Tuning a minibinder against a bacterial GRAM domain-containing protein

The target, a bacterial GRAM domain-containing protein: MKIDLAPNEKLLREGAANLQRGLETVGGRLVLTDSRLVFSSHAFNVRTGTTDIPLSAVQSVRPCWTRFLGLFPLMPNSLAVATESGDHRFVLSGRSAWADAIGSAVSRLRA

The starting design, a 65-residue minibinder: HKFTKSEIKRLELFAKIAKILKEIKDKLLKKVGGSKKKRKKIIKLYKIASRSLKNIYDFFILQIQ

Co-folded model of the target and the binder:
Amino acid sequence: MKIDLAPNEKLLREGAANLQRGLETVGGRLVLTDSRLVFSSHAFNVRTGTTDIPLSAVQSVRPCWTRFLGLFPLMPNSLAVATESGDHRFVLSGRSAWADAIGSAVSRLRA
Amino acid sequence: HKFTKSEIKRLELFAKIAKILKEIKDKLLKKVGGSKKKRKKIIKLYKIASRSLKNIYDFFILQIQ
């Protein structure tokens, strides 16, 4: 189902995405709210879970190539969300729109 | 739906990678012989790689439709 939002949390954008996790590329959904960016995997029989990134932790968002096994560039349709703990890389449809949405939400949070 | 030359080339790349992964898995299984632990690890790694490739492939298909 969808991610549980806090009572005052507003959904801004959601859609299909892959998360690149080490050598693995995991399918799921990406959700942007007014406070966080959350990935929820589809994988039922693999280590399932969410990756929760507070917008306050986002340092930058930049386009990058989707890589197989973390090495082989296949397609230029990923977005790297940089945090102090490292990059979170998402394969997206419409990555420019996602980057704009994330950037706007981060700016609004800091205003 | 018509695929562009670039799209066909990427489809061929996905197919080539899938074939190489299977060949590597088969060769490694021959080399380790009867070790149940080593065989199980090789199969697990193959399944992870194949699933990851499929996830990227599925997203590519969505993008070109």

The site is built from the target's strands and nearby loops. The binder's first helix lies against target F68, L74 and M75. Its second helix shares that hydrophobic patch, runs past target E24 and T25, and reaches a surface formed by A16, A17 and V91 to S93. Every structure and outcome here is a model's prediction, with nothing measured in a lab.

Variant 1. Substituting R to M at position 10 and Q to M at position 63 brings a large predicted gain in complex formation. On the first helix, R10 grazes target W65, L74, M75 and P76, while M10 brushes only L74. On the second, position 63 trades a hydrogen bond to target N77 for packing against M75. Methionine plausibly suits this greasy patch, though neither substitution can be credited alone. Both carry forward.

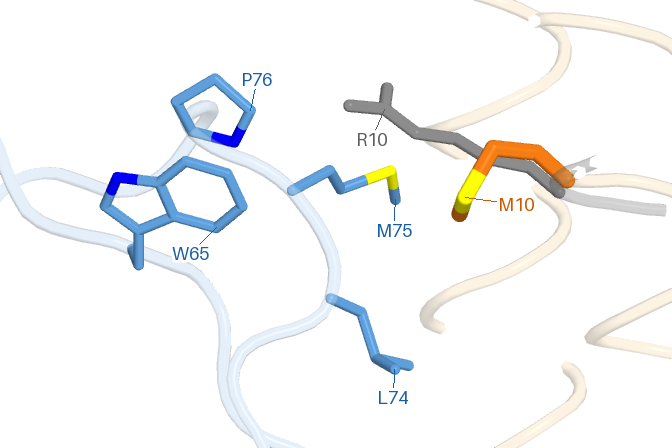
R to M at position 10 beside target W65, L74, M75 and P76, with the old side chain gray, the new one orange and target residues blue. Throughout, dashed lines are the polar contacts of just the one model drawn; the discussion ignores those that don't recur across predictions.

Variant 2. Binding after A to G at position 49 is predicted to be weaker than for the best design so far. Either residue only skims target F68 and L69, so the contacts explain little. Glycine's flexibility may destabilize the second helix.

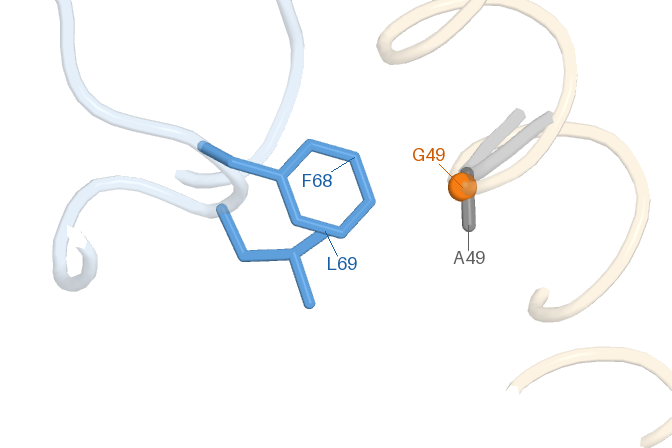
A to G at position 49, with target F68 and L69.

Variant 3. The model suggests that F to Y at position 59 loosens binding sharply. F59, on the second helix, nestles against target A16, A17, N18, V91, L92 and S93, whereas the tyrosine variant has no reliable placement. The added hydroxyl may not fit this enclosed spot.

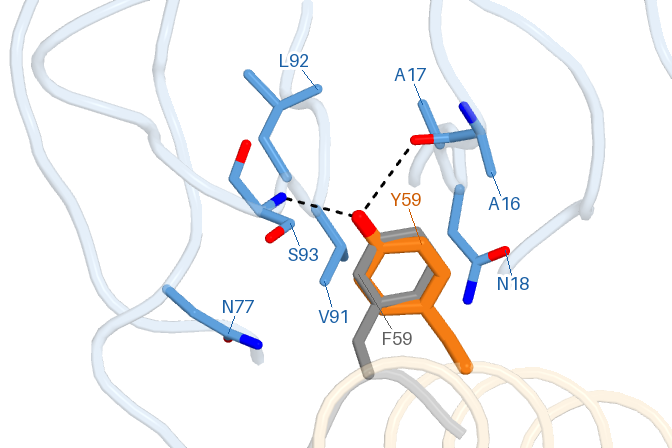
F to Y at position 59, among target A16 to N18 and V91 to S93.

Variant 4. With F to Y at position 14 and L to V at position 21, predicted binding comes out weaker. Both are on the first helix. F14 rests on target L74, but Y14 only brushes L74 and M75; V21 keeps leucine's contact with F68. Either added polarity or a shorter side chain could be responsible.

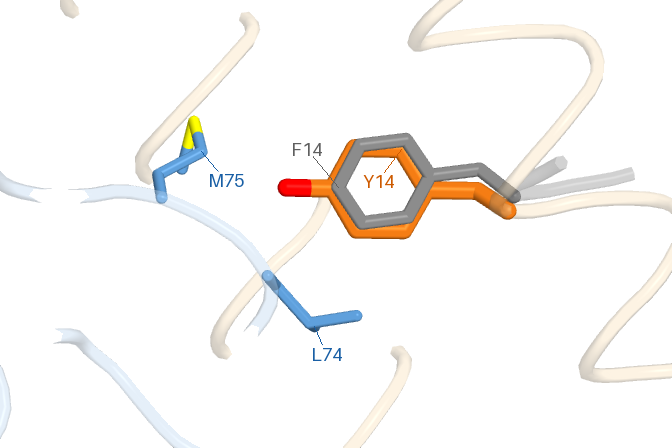
F to Y at position 14, with target L74 and M75.

Variant 5. In the model, I to L at position 56 seems unfavorable to binding. From the second helix, I56 touches target T25, T66, F68 and L74, while leucine keeps only T25 and F68. The two are isomers, so shape is the likely issue.

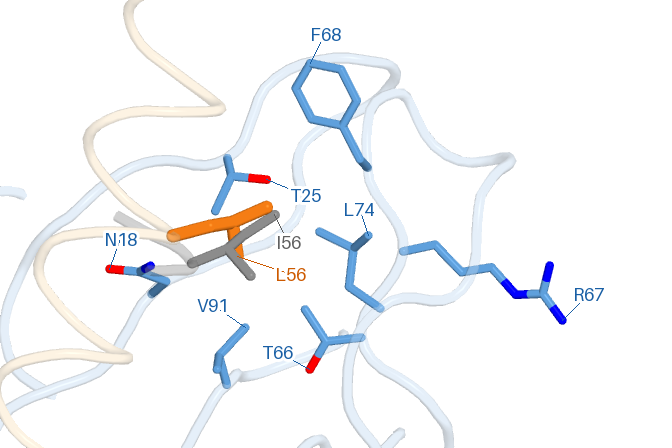
I to L at position 56, near target T25, T66, F68 and L74.

Variant 6. For R to W at position 51, the predicted consequence is a loss in binding. R51, on the second helix, lightly contacts target E24, and tryptophan leans on target F44 instead. That aromatic contact may not repay the removal of a positive charge near a glutamate.

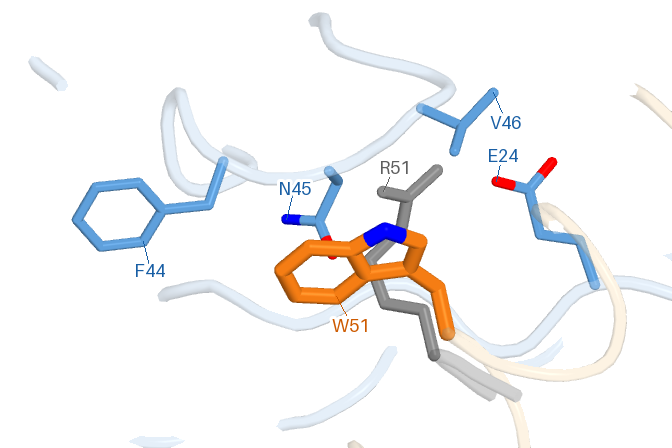
R to W at position 51, with target E24 and F44.

Variant 7. Binding after L to Y at position 21 and I to D at position 56 is predicted to be much weaker. Both original residues contact target F68, and the variant has no dependable bound arrangement. A short, charged aspartate may be costly beside this hydrophobic patch, but the bulkier tyrosine could also be responsible.

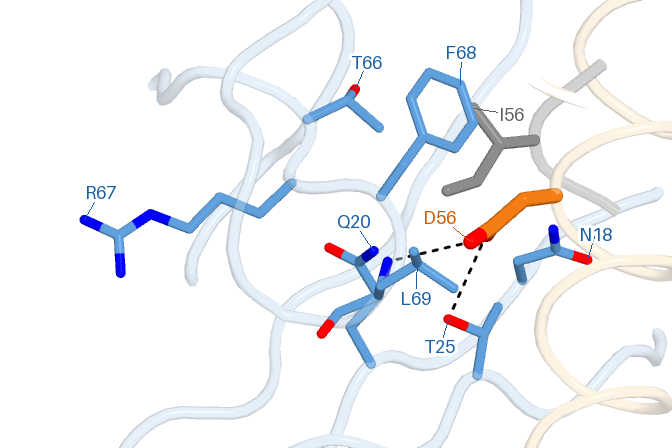
I to D at position 56, near target T25, T66 and F68.

Variant 8. The modeled complex suggests that L to V at position 13 with I to E at position 56 leaves binding about unchanged. Position 13 loses its faint touch on target L74. E56 gives up T66 and F68, but still lies against T25 and L74 and adds a hydrogen bond to T25. Binder M10 also settles onto L74, and N55 onto T25. These gains may offset the losses. Neither substitution is kept.

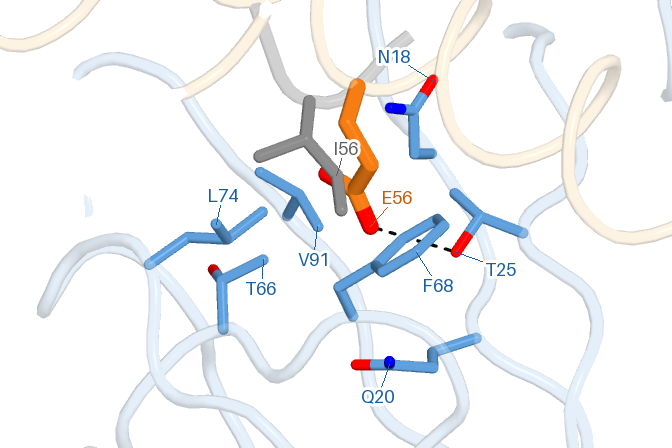
I to E at position 56, near target T25, T66, F68 and L74.

Variant 9. With A to G at position 49 and F to H at position 59, predicted binding falls below the best design so far. G49 still skims target F68 and L69. H59 keeps most of phenylalanine's contacts, loses N18, and hydrogen bonds to the backbone and side chain of target S93. Glycine alone is already unfavorable, so histidine's own effect is unclear.

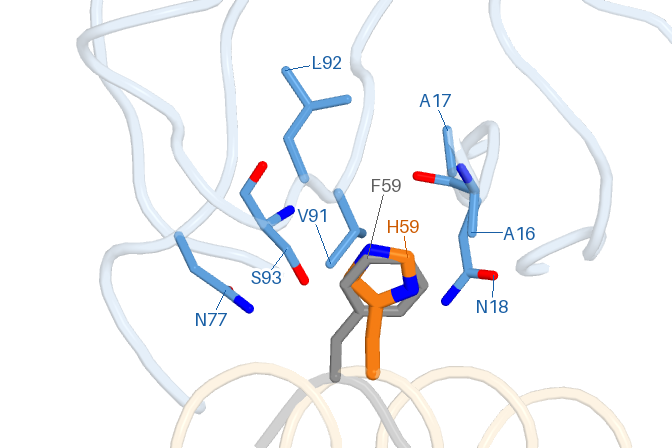
F to H at position 59, among target A16 to N18 and V91 to S93.

Variant 10. I to Y at position 48 appears strongly unfavorable to predicted binding. I48, on the second helix, sits against target E24. Tyrosine touches both L23 and E24 and hydrogen bonds to their backbones, and binder M63 picks up target N77. However, binder S52 loses its hydrogen bond and packing with target T25, suggesting that the big ring displaces a more valuable interaction.

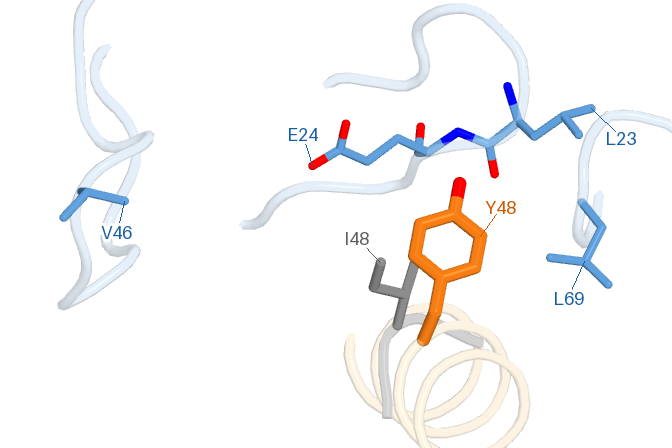
I to Y at position 48, with target L23 and E24.

Variant 11. Substituting I to F at position 56 brings a large predicted loss in complex formation. Isoleucine's fit among target T25, T66, F68 and L74 gives way to a complex the model cannot place with confidence. The ring is probably too bulky.

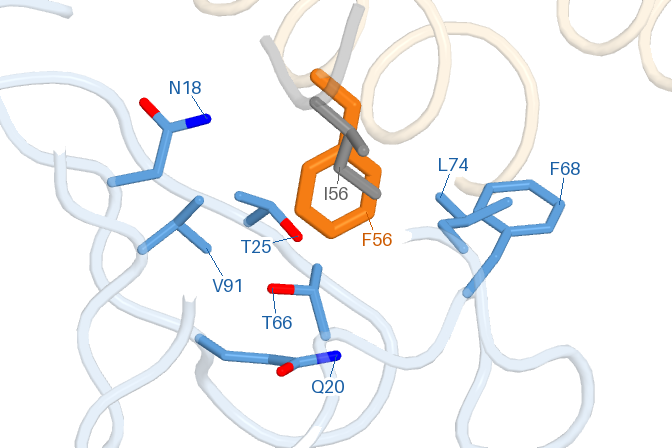
I to F at position 56, near target T25, T66, F68 and L74.

Variant 12. Binding after I to F at position 56 and F to W at position 59 is expected to be far weaker. Both changes enlarge side chains that press on the target, one by T25 and F68, the other by A17 and V91, and no convincing complex emerges. F56 does this alone, so tryptophan cannot be judged separately.

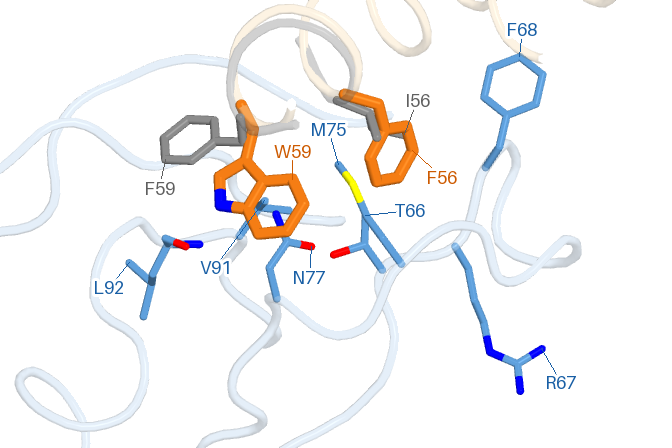
F to W at position 59 and I to F at position 56, laid onto the earlier design's pose near target T66, F68, M75 and V91.

Variant 13. The model suggests that R to S at position 51 with I to L at position 56 loosens binding. Serine drops arginine's light contact with target E24, and leucine again misses T66 and L74, although binder N55 gains packing on T25. The result resembles leucine alone and says little about serine.

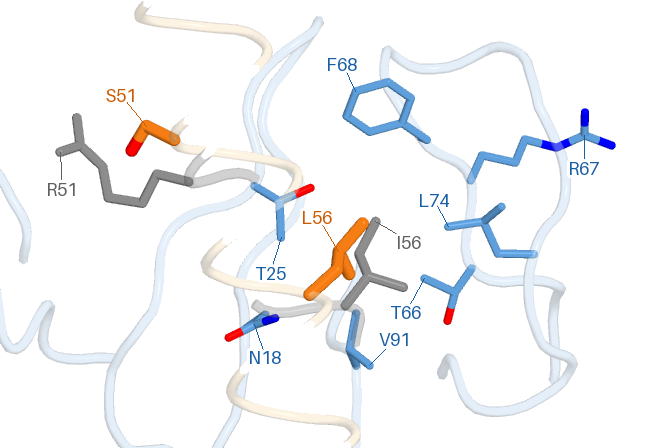
I to L at position 56 and R to S at position 51, with target T25, T66, F68 and L74.

Variant 14. With L to Y at position 53 and F to A at position 59, predicted binding comes out far weaker, and the binder's placement becomes uncertain. L53 ordinarily rests on target F68, where tyrosine may crowd, while alanine would leave the space by target A17 and V91 largely empty. Either could account for it.

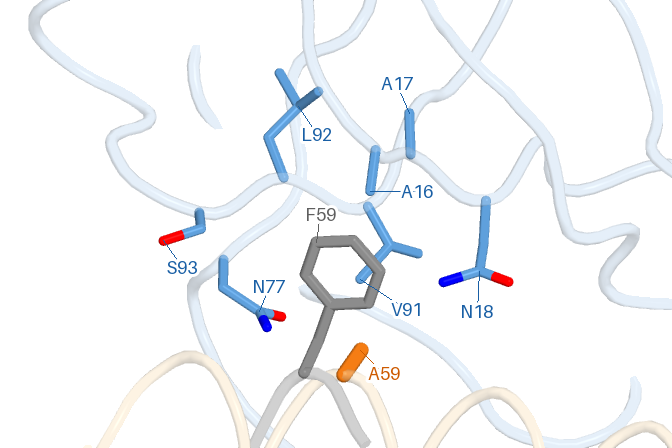
F to A at position 59, among target A16 to N18 and V91 to S93.

Variant 15. Together, S to H at position 52 and I to T at position 56 look highly unfavorable to computed binding. No trustworthy complex remains. Histidine may be too large to reproduce serine's close hydrogen bond to the target's T25 backbone, and threonine offers F68 and L74 less hydrophobic surface. The two effects cannot be separated.

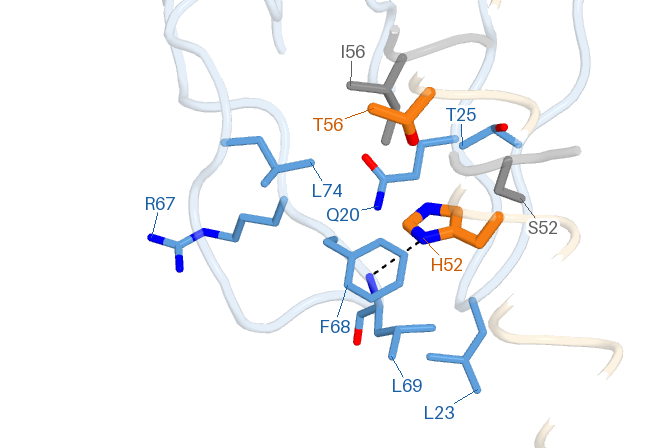
S to H at position 52 and I to T at position 56, near target T25, F68 and L74.

Variant 16. For N to F at position 55, the predicted consequence is a large loss in binding. The backbone hydrogen bond to target N18 survives, the ring spreads over T25, V26 and G27, and binder M63 gains target N77. But asparagine's hydrogen bond to the T25 backbone disappears, and the extra packing apparently cannot replace it.

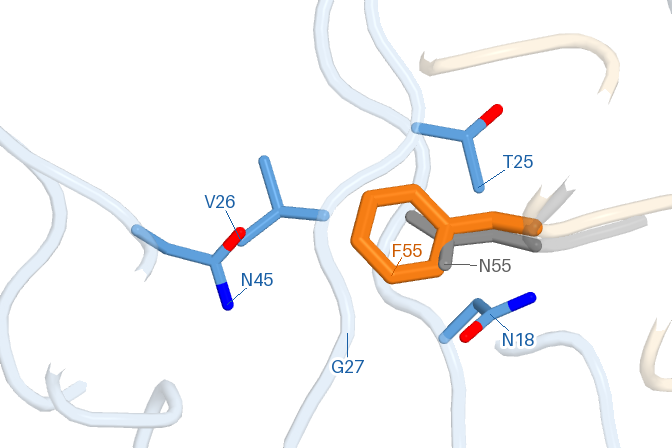
N to F at position 55, with target N18, T25, V26 and G27.

Variant 17. Binding after F to L at position 59 is predicted to be stronger. Leucine gives up target A16 but retains A17, N18, V91, L92 and S93, and binder L62 now reaches S93. A smaller hydrophobic side chain may let this end of the helix seat more closely. The substitution carries forward.

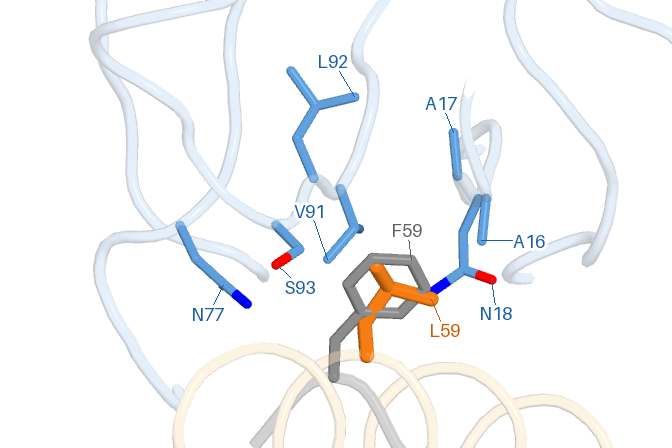
F to L at position 59, among target A16 to N18 and V91 to S93.

Variant 18. The model suggests that L to R at position 21 with I to T at position 48 loosens binding relative to the new best design so far. Threonine preserves the contact with target E24, but arginine loses leucine's hold on F68, which binder A49 now touches. Lost hydrophobic packing is a plausible cause, though neither change is isolated.

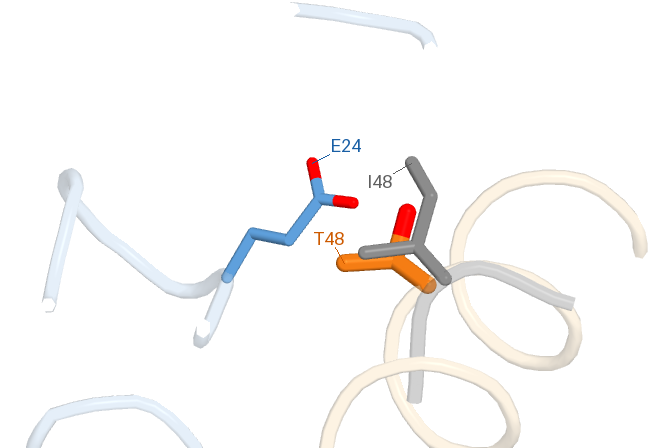
I to T at position 48, with target E24.

The best design overall is variant 17, carrying R to M at position 10, F to L at position 59 and Q to M at position 63. Its modeled interface is confident, and its predicted binding is far stronger than the starting design's.

Its sequence: HKFTKSEIKMLELFAKIAKILKEIKDKLLKKVGGSKKKRKKIIKLYKIASRSLKNIYDLFILMIQ

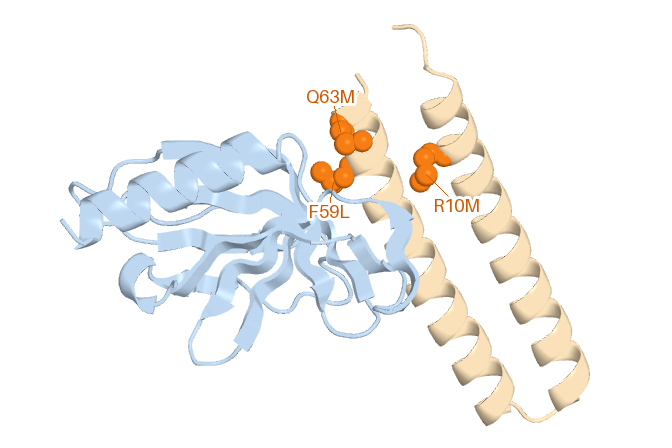
The whole final complex, with the target pale blue, the binder pale orange and side chains that differ from the start as orange spheres.

What does this target want? The predictions favor closely fitted hydrophobic side chains around a precise polar anchor. Binder I17, L21, L53 and I56 cover target F68, while F14 and F60 meet M75. Position 56 prefers isoleucine over leucine or phenylalanine, although glutamate is tolerated alongside V13. At position 59, leucine suits the surface by target A17 and V91 to S93 better than phenylalanine, and tyrosine suits it far less. The methionines at 10 and 63 help as a pair, though neither is a prominent contact in the final model.

The anchor is binder S52 and N55, small polar residues that hydrogen bond to the target's T25 backbone. Nearby, the predictions favor keeping I48 against target E24, along with R51, which forms a salt bridge to E24 in the final model. They argue against glycine at 49 and against introducing aromatic rings at 48, 51, 55 or 56, even where those rings make new contacts.